The target is UPF0102 protein F2799_07665 from an Actinomycetes bacterium, or possibly one domain of it. The site combines a helical face, carrying both arginines and small or hydrophobic residues, with a neighbouring strand and nearby loops.

Target sequence: MHRRAKLGQAGEDFALKHYETAGYSLVAQNARTRLGELDLIVTRPGVLVFVEVRTRRAGSSNPLESIDRRKALQVRRTAGQWLAANTTPSGISELRIDAVGITVDSSGHLASLECLEGAL

The binder is a nanobody, numbered sequentially along its chain rather than by an antibody scheme, and it starts as: EVQLVESGGGTVQPGGSLRLSCEVSGTGFTIDLMGWDRQAPGKQRELVATIILGDEIVYADSVKGRFAISRDKDKNTVYLEMNNLKPEDTAVYYCDVIVLYVGAKSMTRSWGQGTQVTVSS

In silico complex, binder last:
Amino acid sequence: MHRRAKLGQAGEDFALKHYETAGYSLVAQNARTRLGELDLIVTRPGVLVFVEVRTRRAGSSNPLESIDRRKALQVRRTAGQWLAANTTPSGISELRIDAVGITVDSSGHLASLECLEGAL
Amino acid sequence: EVQLVESGGGTVQPGGSLRLSCEVSGTGFTIDLMGWDRQAPGKQRELVATIILGDEIVYADSVKGRFAISRDKDKNTVYLEMNNLKPEDTAVYYCDVIVLYVGAKSMTRSWGQGTQVTVSS
Repeated sequence: MHRRAKLGQAGEDFALKHYETAGYSLVAQNARTRLGELDLIVTRPGVLVFVEVRTRRAGSSNPLESIDRRKALQVRRTAGQWLAANTTPSGISELRIDAVGITVDSSGHLASLECLEGAL
Repeated sequence: EVQLVESGGGTVQPGGSLRLSCEVSGTGFTIDLMGWDRQAPGKQRELVATIILGDEIVYADSVKGRFAISRDKDKNTVYLEMNNLKPEDTAVYYCDVIVLYVGAKSMTRSWGQGTQVTVSS
């Protein structure tokens, strides 16, 4: 198992806990579409959120610095594909794409979490 | 605010054709998704055909090969050409758009009032 795959899964789990604490429910994790994969999809009444998760080891560069314009556009296109191919909960009128940056210490514990709502 | 004007519905016999149109008007937004949903009596609303950002097109399996979606970017108008219509296509068809208003952090999904399509002998 690659260290990046294990680190990325830990980051997604931390991000999911963050949204669950804020009152969201999981719709999908690592959802695949023809255009790509979406890290997390969460919902609360009236709102659906697509979450791009970036994870780094503590002490390295800011995880959100790696999201460039090309990646942001890719996430938006992939979200649109998901919406076109999947039934969403009724009553959703607000859609958002968030970026979440996670750093993890050498013991595998959460070191920091930064959430930029509507960043993408 | 975004305004949606649908037209083109009607009654046809099985095997017939119809063309729906939806004009999306207003300023101060971009369009991430535009297309068509439908809802038959007693059924849940379902996506029929959609154009997403980057001009990718998605169809529901039940309409592939029979329906064709297109848009006129100059008029912000989306069309649905429906061919070889079947009784199970009977439904209210709704124009469905997702827009991002300038300065907003969230996108907004809007539907039109709907146009009736009836396929009966």

Every structure here is a prediction, and every verdict on binding is drawn from those predictions rather than from measurement. Each round modifies the best design so far, the template, and is compared with it.

At the outset, the binder's CDR1 and CDR2 sit against the target's helix, from Leu73 to Ala84. CDR3 runs alongside the strand, where binder Met107 hydrogen-bonds main chain to main chain with target Leu95.

The first round combines D32G in CDR1 with S106A in CDR3, and the pair is predicted to be strongly deleterious. In the template, binder Asp32 forms a salt bridge with target Arg76, and binder Ser106 hydrogen-bonds to target Glu94. Glycine and alanine cannot supply those side-chain interactions, and the model no longer places the nanobody reliably. Either loss could be responsible.

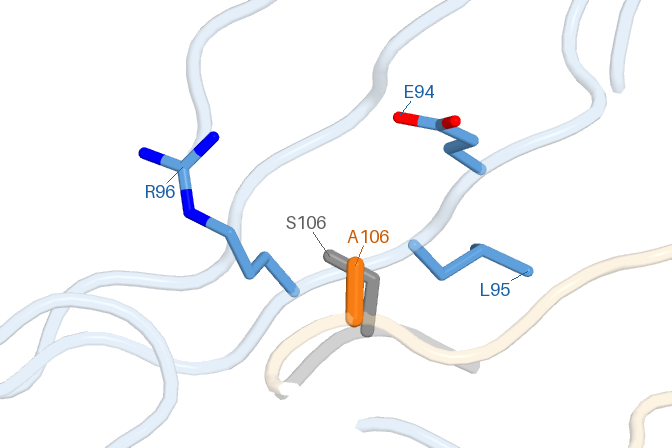
The S106A change beside target Glu94, Leu95 and Arg96, with the old side chain in gray, the new one in orange and target residues in blue. Here and below, any dashes link polar atoms that lie close in one sampled model; the text goes by what most predictions agree on, which may be fewer bonds.

With L33F in CDR1 and K105R in CDR3, the nanobody is more likely to bind, by the model. Binder Leu33 only grazes the helix, whereas the larger phenylalanine rests on target Leu83 and Ala84, a good hydrophobic match. Arg105 hydrogen-bonds to the backbone of target Glu117, which the lysine hardly reaches, and binder Ser106 gains contact with target Arg96. The credit cannot be divided, and both changes enter the template.

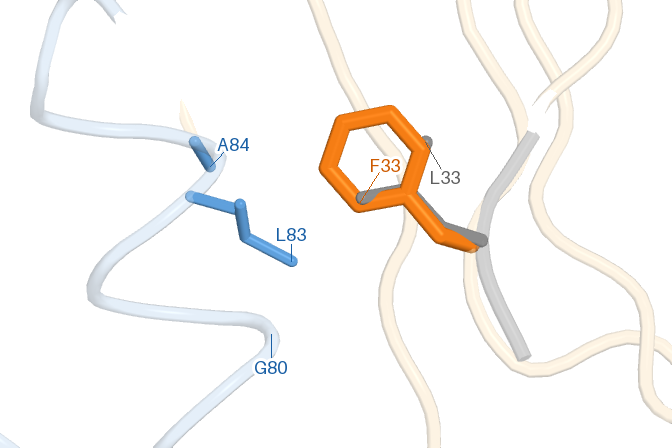
The L33F change with target Gly80, Leu83 and Ala84.

Next comes E56D in CDR2, which is predicted to be neutral. Binder Glu56 forms a salt bridge with target Arg34; aspartate, a methylene shorter, loses it and merely brushes target Leu35 and Arg77. That bridge therefore seems to contribute little. The template keeps glutamate.

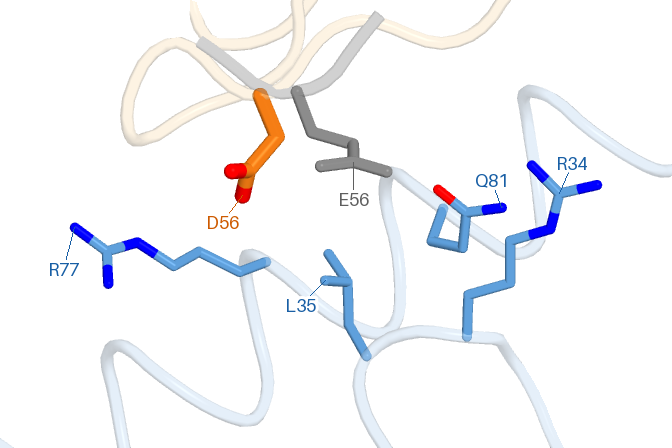
The E56D change among target Arg34, Leu35, Arg77 and Gln81.

I52D, also in CDR2, leaves the design far less likely to bind, by the model. Binder Ile52 lies against target Gly80 and Gln81, where the absence of a glycine side chain lets it approach the helix closely. Aspartate trades this fit for a salt bridge with target Arg77, and binder Phe33 loses target Ala84. The new charge pair apparently cannot repay the lost nonpolar contact, so isoleucine stays.

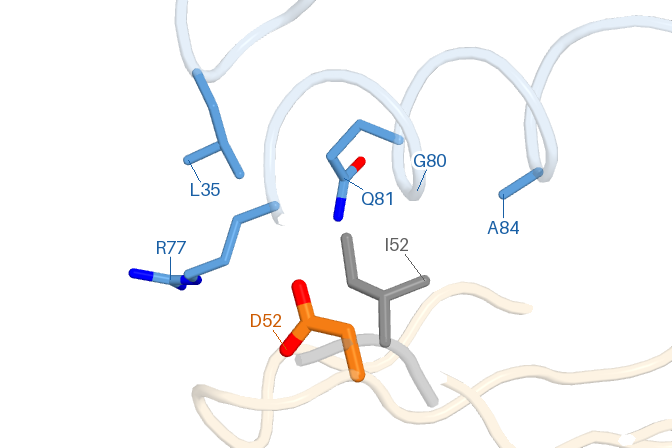
The I52D change near target Arg77, Gly80, Gln81 and Ala84.

Changing two CDR3 neighbours, R105M and S106R, is predicted to be highly deleterious. Methionine cannot donate the hydrogen bond that binder Arg105 makes to the backbone of target Glu117. Arginine at binder position 106 might seem a natural partner for target Glu94, yet it finds no stable contact, giving up the serine's hold on Glu94 and Arg96. Binder Thr50 also slips off target Ala84. Neither change is kept.

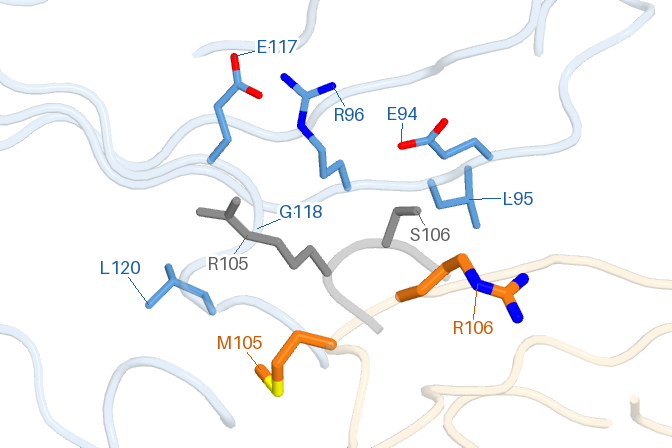
The R105M and S106R changes with target Glu94, Arg96, Glu117, Gly118 and Leu120.

The following round pairs D32Q with R105H, and the design becomes much less likely to bind, by the model. Uncharged Gln32 loses the salt bridge to target Arg76, while the shorter His105 loses the bond to target Glu117. Contacts along the helix also shift: binder Phe33 moves from target Leu83 and Ala84 to Gly80, and binder Ile52 and Glu56 engage target Arg77. These gains apparently fall short of the losses, and the template stands.

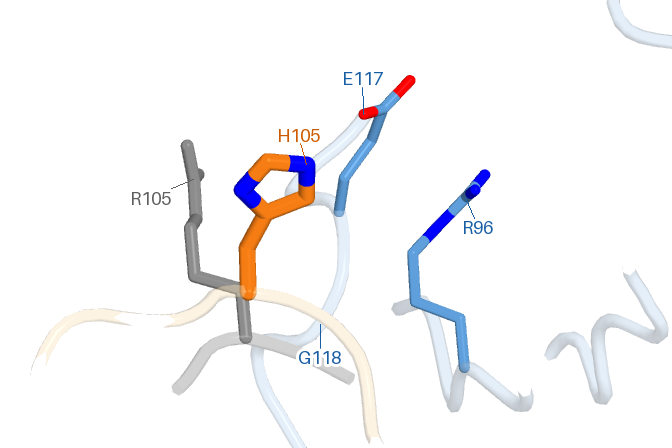
The R105H change beside target Arg96, Glu117 and Gly118.

L100Q, a lone change in CDR3, is predicted to be beneficial. Binder Leu100 has little contact with target Arg76, but glutamine hydrogen-bonds to it; an amide oxygen suits a guanidinium group as a hydrocarbon cannot. CDR2 adjusts too, with binder Asp55 and Glu56 forming salt bridges to target Arg77, while Glu56 releases target Arg34 and binder Thr50 leaves target Ala84. The gain may reflect both the new bond and this rearrangement. Gln100 joins the template.

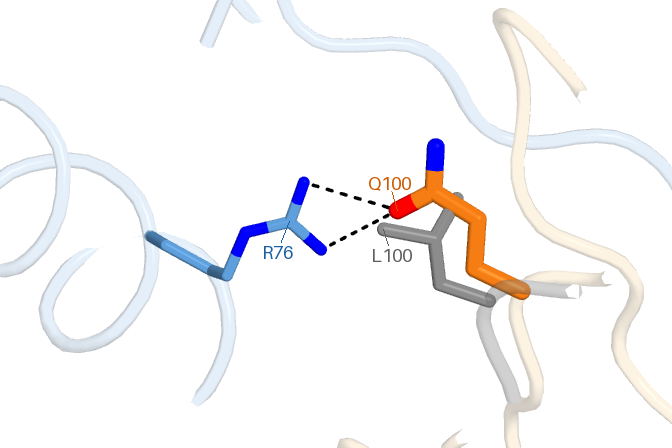
The L100Q change next to target Arg76.

For T50D in CDR2 together with I98L in CDR3, the predicted effect is strongly deleterious. The direct contacts explain little: either residue at binder position 50 only skims target Ala84, and either at 98 touches target Leu95. Elsewhere, binder Phe33 loses Ala84, and binder Glu56 loses its bonds to target Arg77 and Gln81. A charge beside the hydrophobic patch, or the differently branched leucine, may disturb the seating. Both changes are dropped.

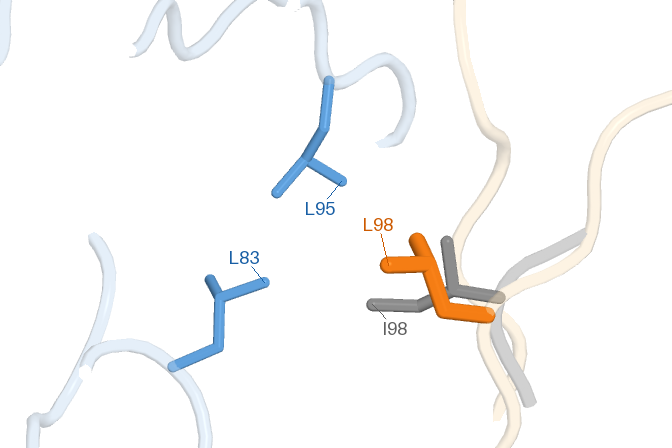
The I98L change with target Leu83 and Leu95.

D32Y in CDR1 and T108L in CDR3 together make the nanobody more likely to bind, by the model. Binder position 32 gives up its salt bridge, but tyrosine lies against target Arg76 and Gly80 and hydrogen-bonds to their backbone, putting both ring and hydroxyl to use. Where binder Thr108 scarcely meets target Ser93, leucine leans on target Glu94. Binder Arg109 gains contact with Ser93, although binder Ser106 loses target Arg96. Both changes are carried forward.

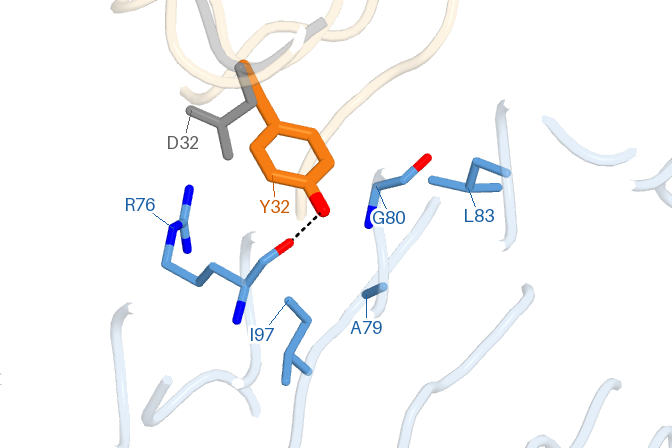
The D32Y change among target Arg76, Ala79, Gly80, Leu83 and Ile97.

L108R is then predicted to be neutral. Arginine gives up the leucine's contact with target Glu94 without forming a salt bridge, while binder Ser106 regains target Arg96. This tolerance suggests, without proving, that Tyr32 supplies most of the previous gain. Leu108 remains.

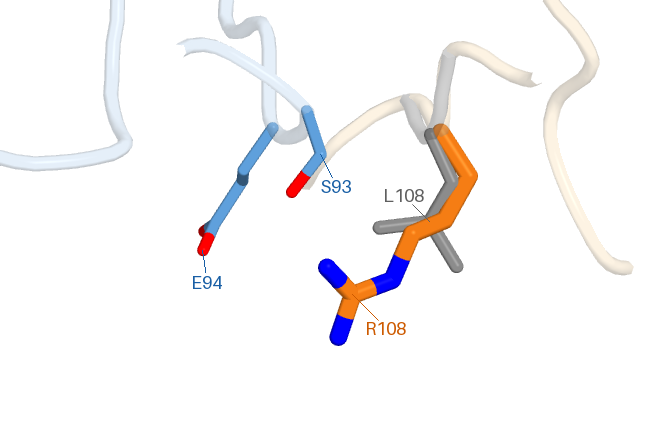
The L108R change beside target Ser93 and Glu94.

With V58T in CDR2, the design is about as likely to bind as the template, by the model. Threonine has nearly the shape of valine and sits on target Ala84 in the same way, so the added hydroxyl seems harmless. Valine is retained.

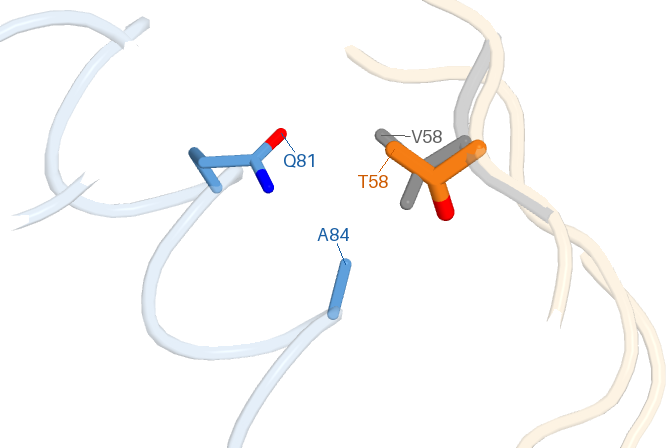
The V58T change near target Gln81 and Ala84.

Another CDR2 change, D55E, is predicted to be neutral. The longer side chain loses the salt bridge from binder Asp55 to target Arg77, and binder Ile52 loses target Gln81. As with E56D, an individual CDR2 salt bridge appears dispensable. The template keeps aspartate.

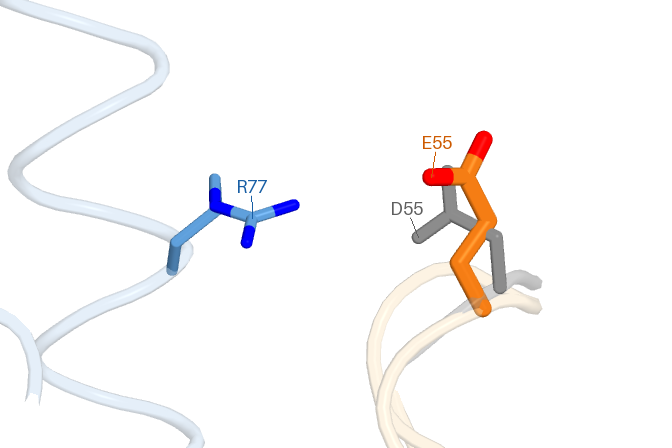
The D55E change next to target Arg77.

Combining Q100L and M107W in CDR3 makes binding far less likely, by the model. Restoring leucine at binder position 100 removes the hydrogen bond to target Arg76, undoing an earlier gain. Binder Trp107 preserves the main-chain bond and side-chain contact with target Leu95, but misses target Ile97, which the flexible methionine reaches. The rigid ring may add to the cost, though it is not tried alone. Neither change is adopted.

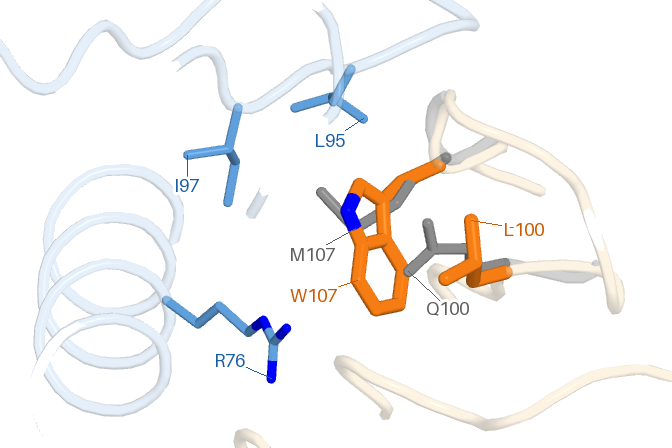
The Q100L and M107W changes with target Arg76, Leu95 and Ile97.

Y32T with V58A is predicted to be severely deleterious. Both shrink side chains that face the helix. Binder Thr32 loses the tyrosine's backbone bonds and close fit at target Arg76 and Gly80, and binder Ala58 hardly reaches target Ala84. Binder Phe33 also loses Ala84 and binder Asp55 its salt bridge, with little in return beyond binder Glu56 touching target Leu35. The template is unchanged.

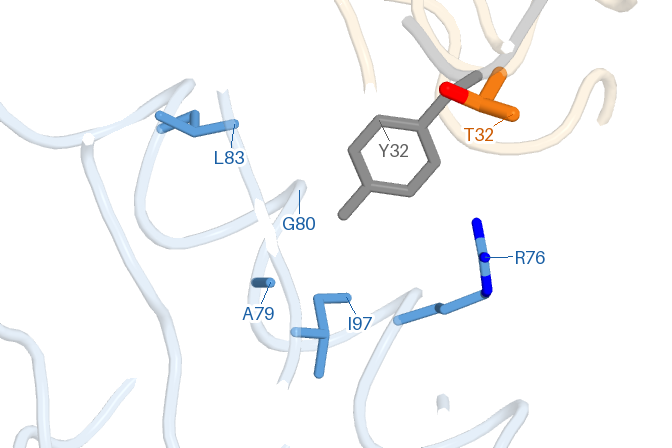
The Y32T change among target Arg76, Ala79, Gly80, Leu83 and Ile97.

Y32N paired with D55P gives a design much less likely to bind, by the model. Asparagine can hydrogen-bond, but here makes only glancing contact with target Arg76. Proline at binder position 55 removes the salt bridge to target Arg77, and binder Glu56 again picks up target Leu35. Since D55E loses that bridge harmlessly, the likelier causes are the missing tyrosine or proline's constraint on the loop. Both changes are set aside.

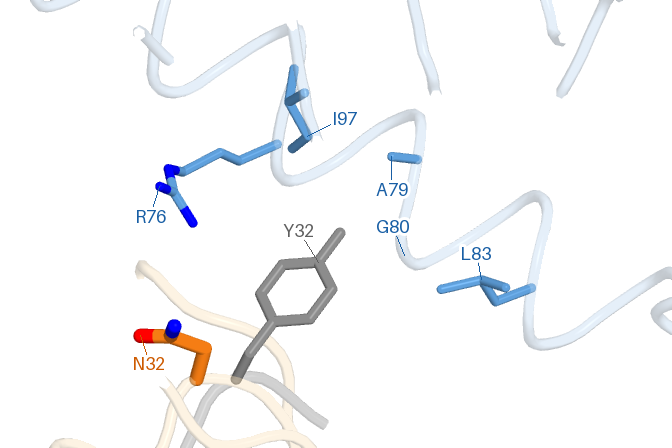
The Y32N change with target Arg76, Ala79, Gly80, Leu83 and Ile97.

The best design overall carries D32Y, L33F, L100Q, K105R and T108L. It has a confidently predicted interface and is far more likely to bind than the starting nanobody, by the model.

Final sequence: EVQLVESGGGTVQPGGSLRLSCEVSGTGFTIYFMGWDRQAPGKQRELVATIILGDEIVYADSVKGRFAISRDKDKNTVYLEMNNLKPEDTAVYYCDVIVQYVGARSMLRSWGQGTQVTVSS

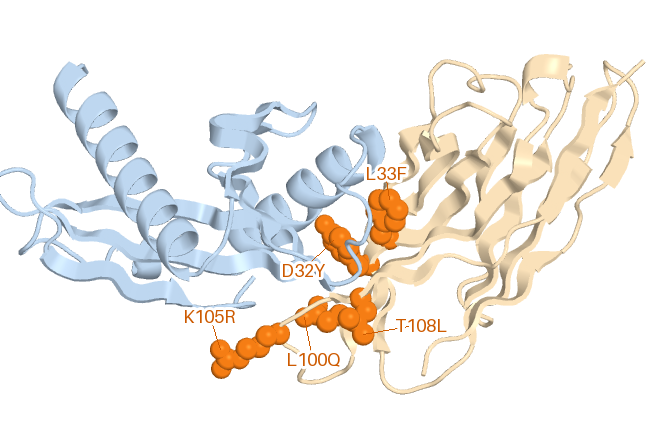
The whole final complex, with the target in pale blue, the binder in pale orange and side chains that differ from the start as orange spheres.

For this target, the predictions favor close coverage of the helix: tyrosine at binder position 32 against target Arg76 and Gly80, phenylalanine at 33 on Leu83 and Ala84, isoleucine at 52 over Gly80 and Gln81, and a valine-sized residue at 58. A hydrogen-bond acceptor such as glutamine at binder position 100 suits target Arg76. Along the strand, they favor a small hydroxyl at binder position 106 for target Glu94 and methionine at 107 for target Leu95 and Ile97. Arginine at binder position 105 is worth keeping, though its bond to target Glu117 is not a firm feature of the final interface. Binder positions 55 and 56 tolerate either acid, and 108 accepts leucine or arginine.

The predictions argue against trading the nonpolar fit at binder position 52 for a charge. Less certainly, because these changes come in pairs, they disfavor replacing Tyr32 with a small polar residue, aspartate at 50, leucine at 98, proline at 55, and bulky replacements at 106 or 107.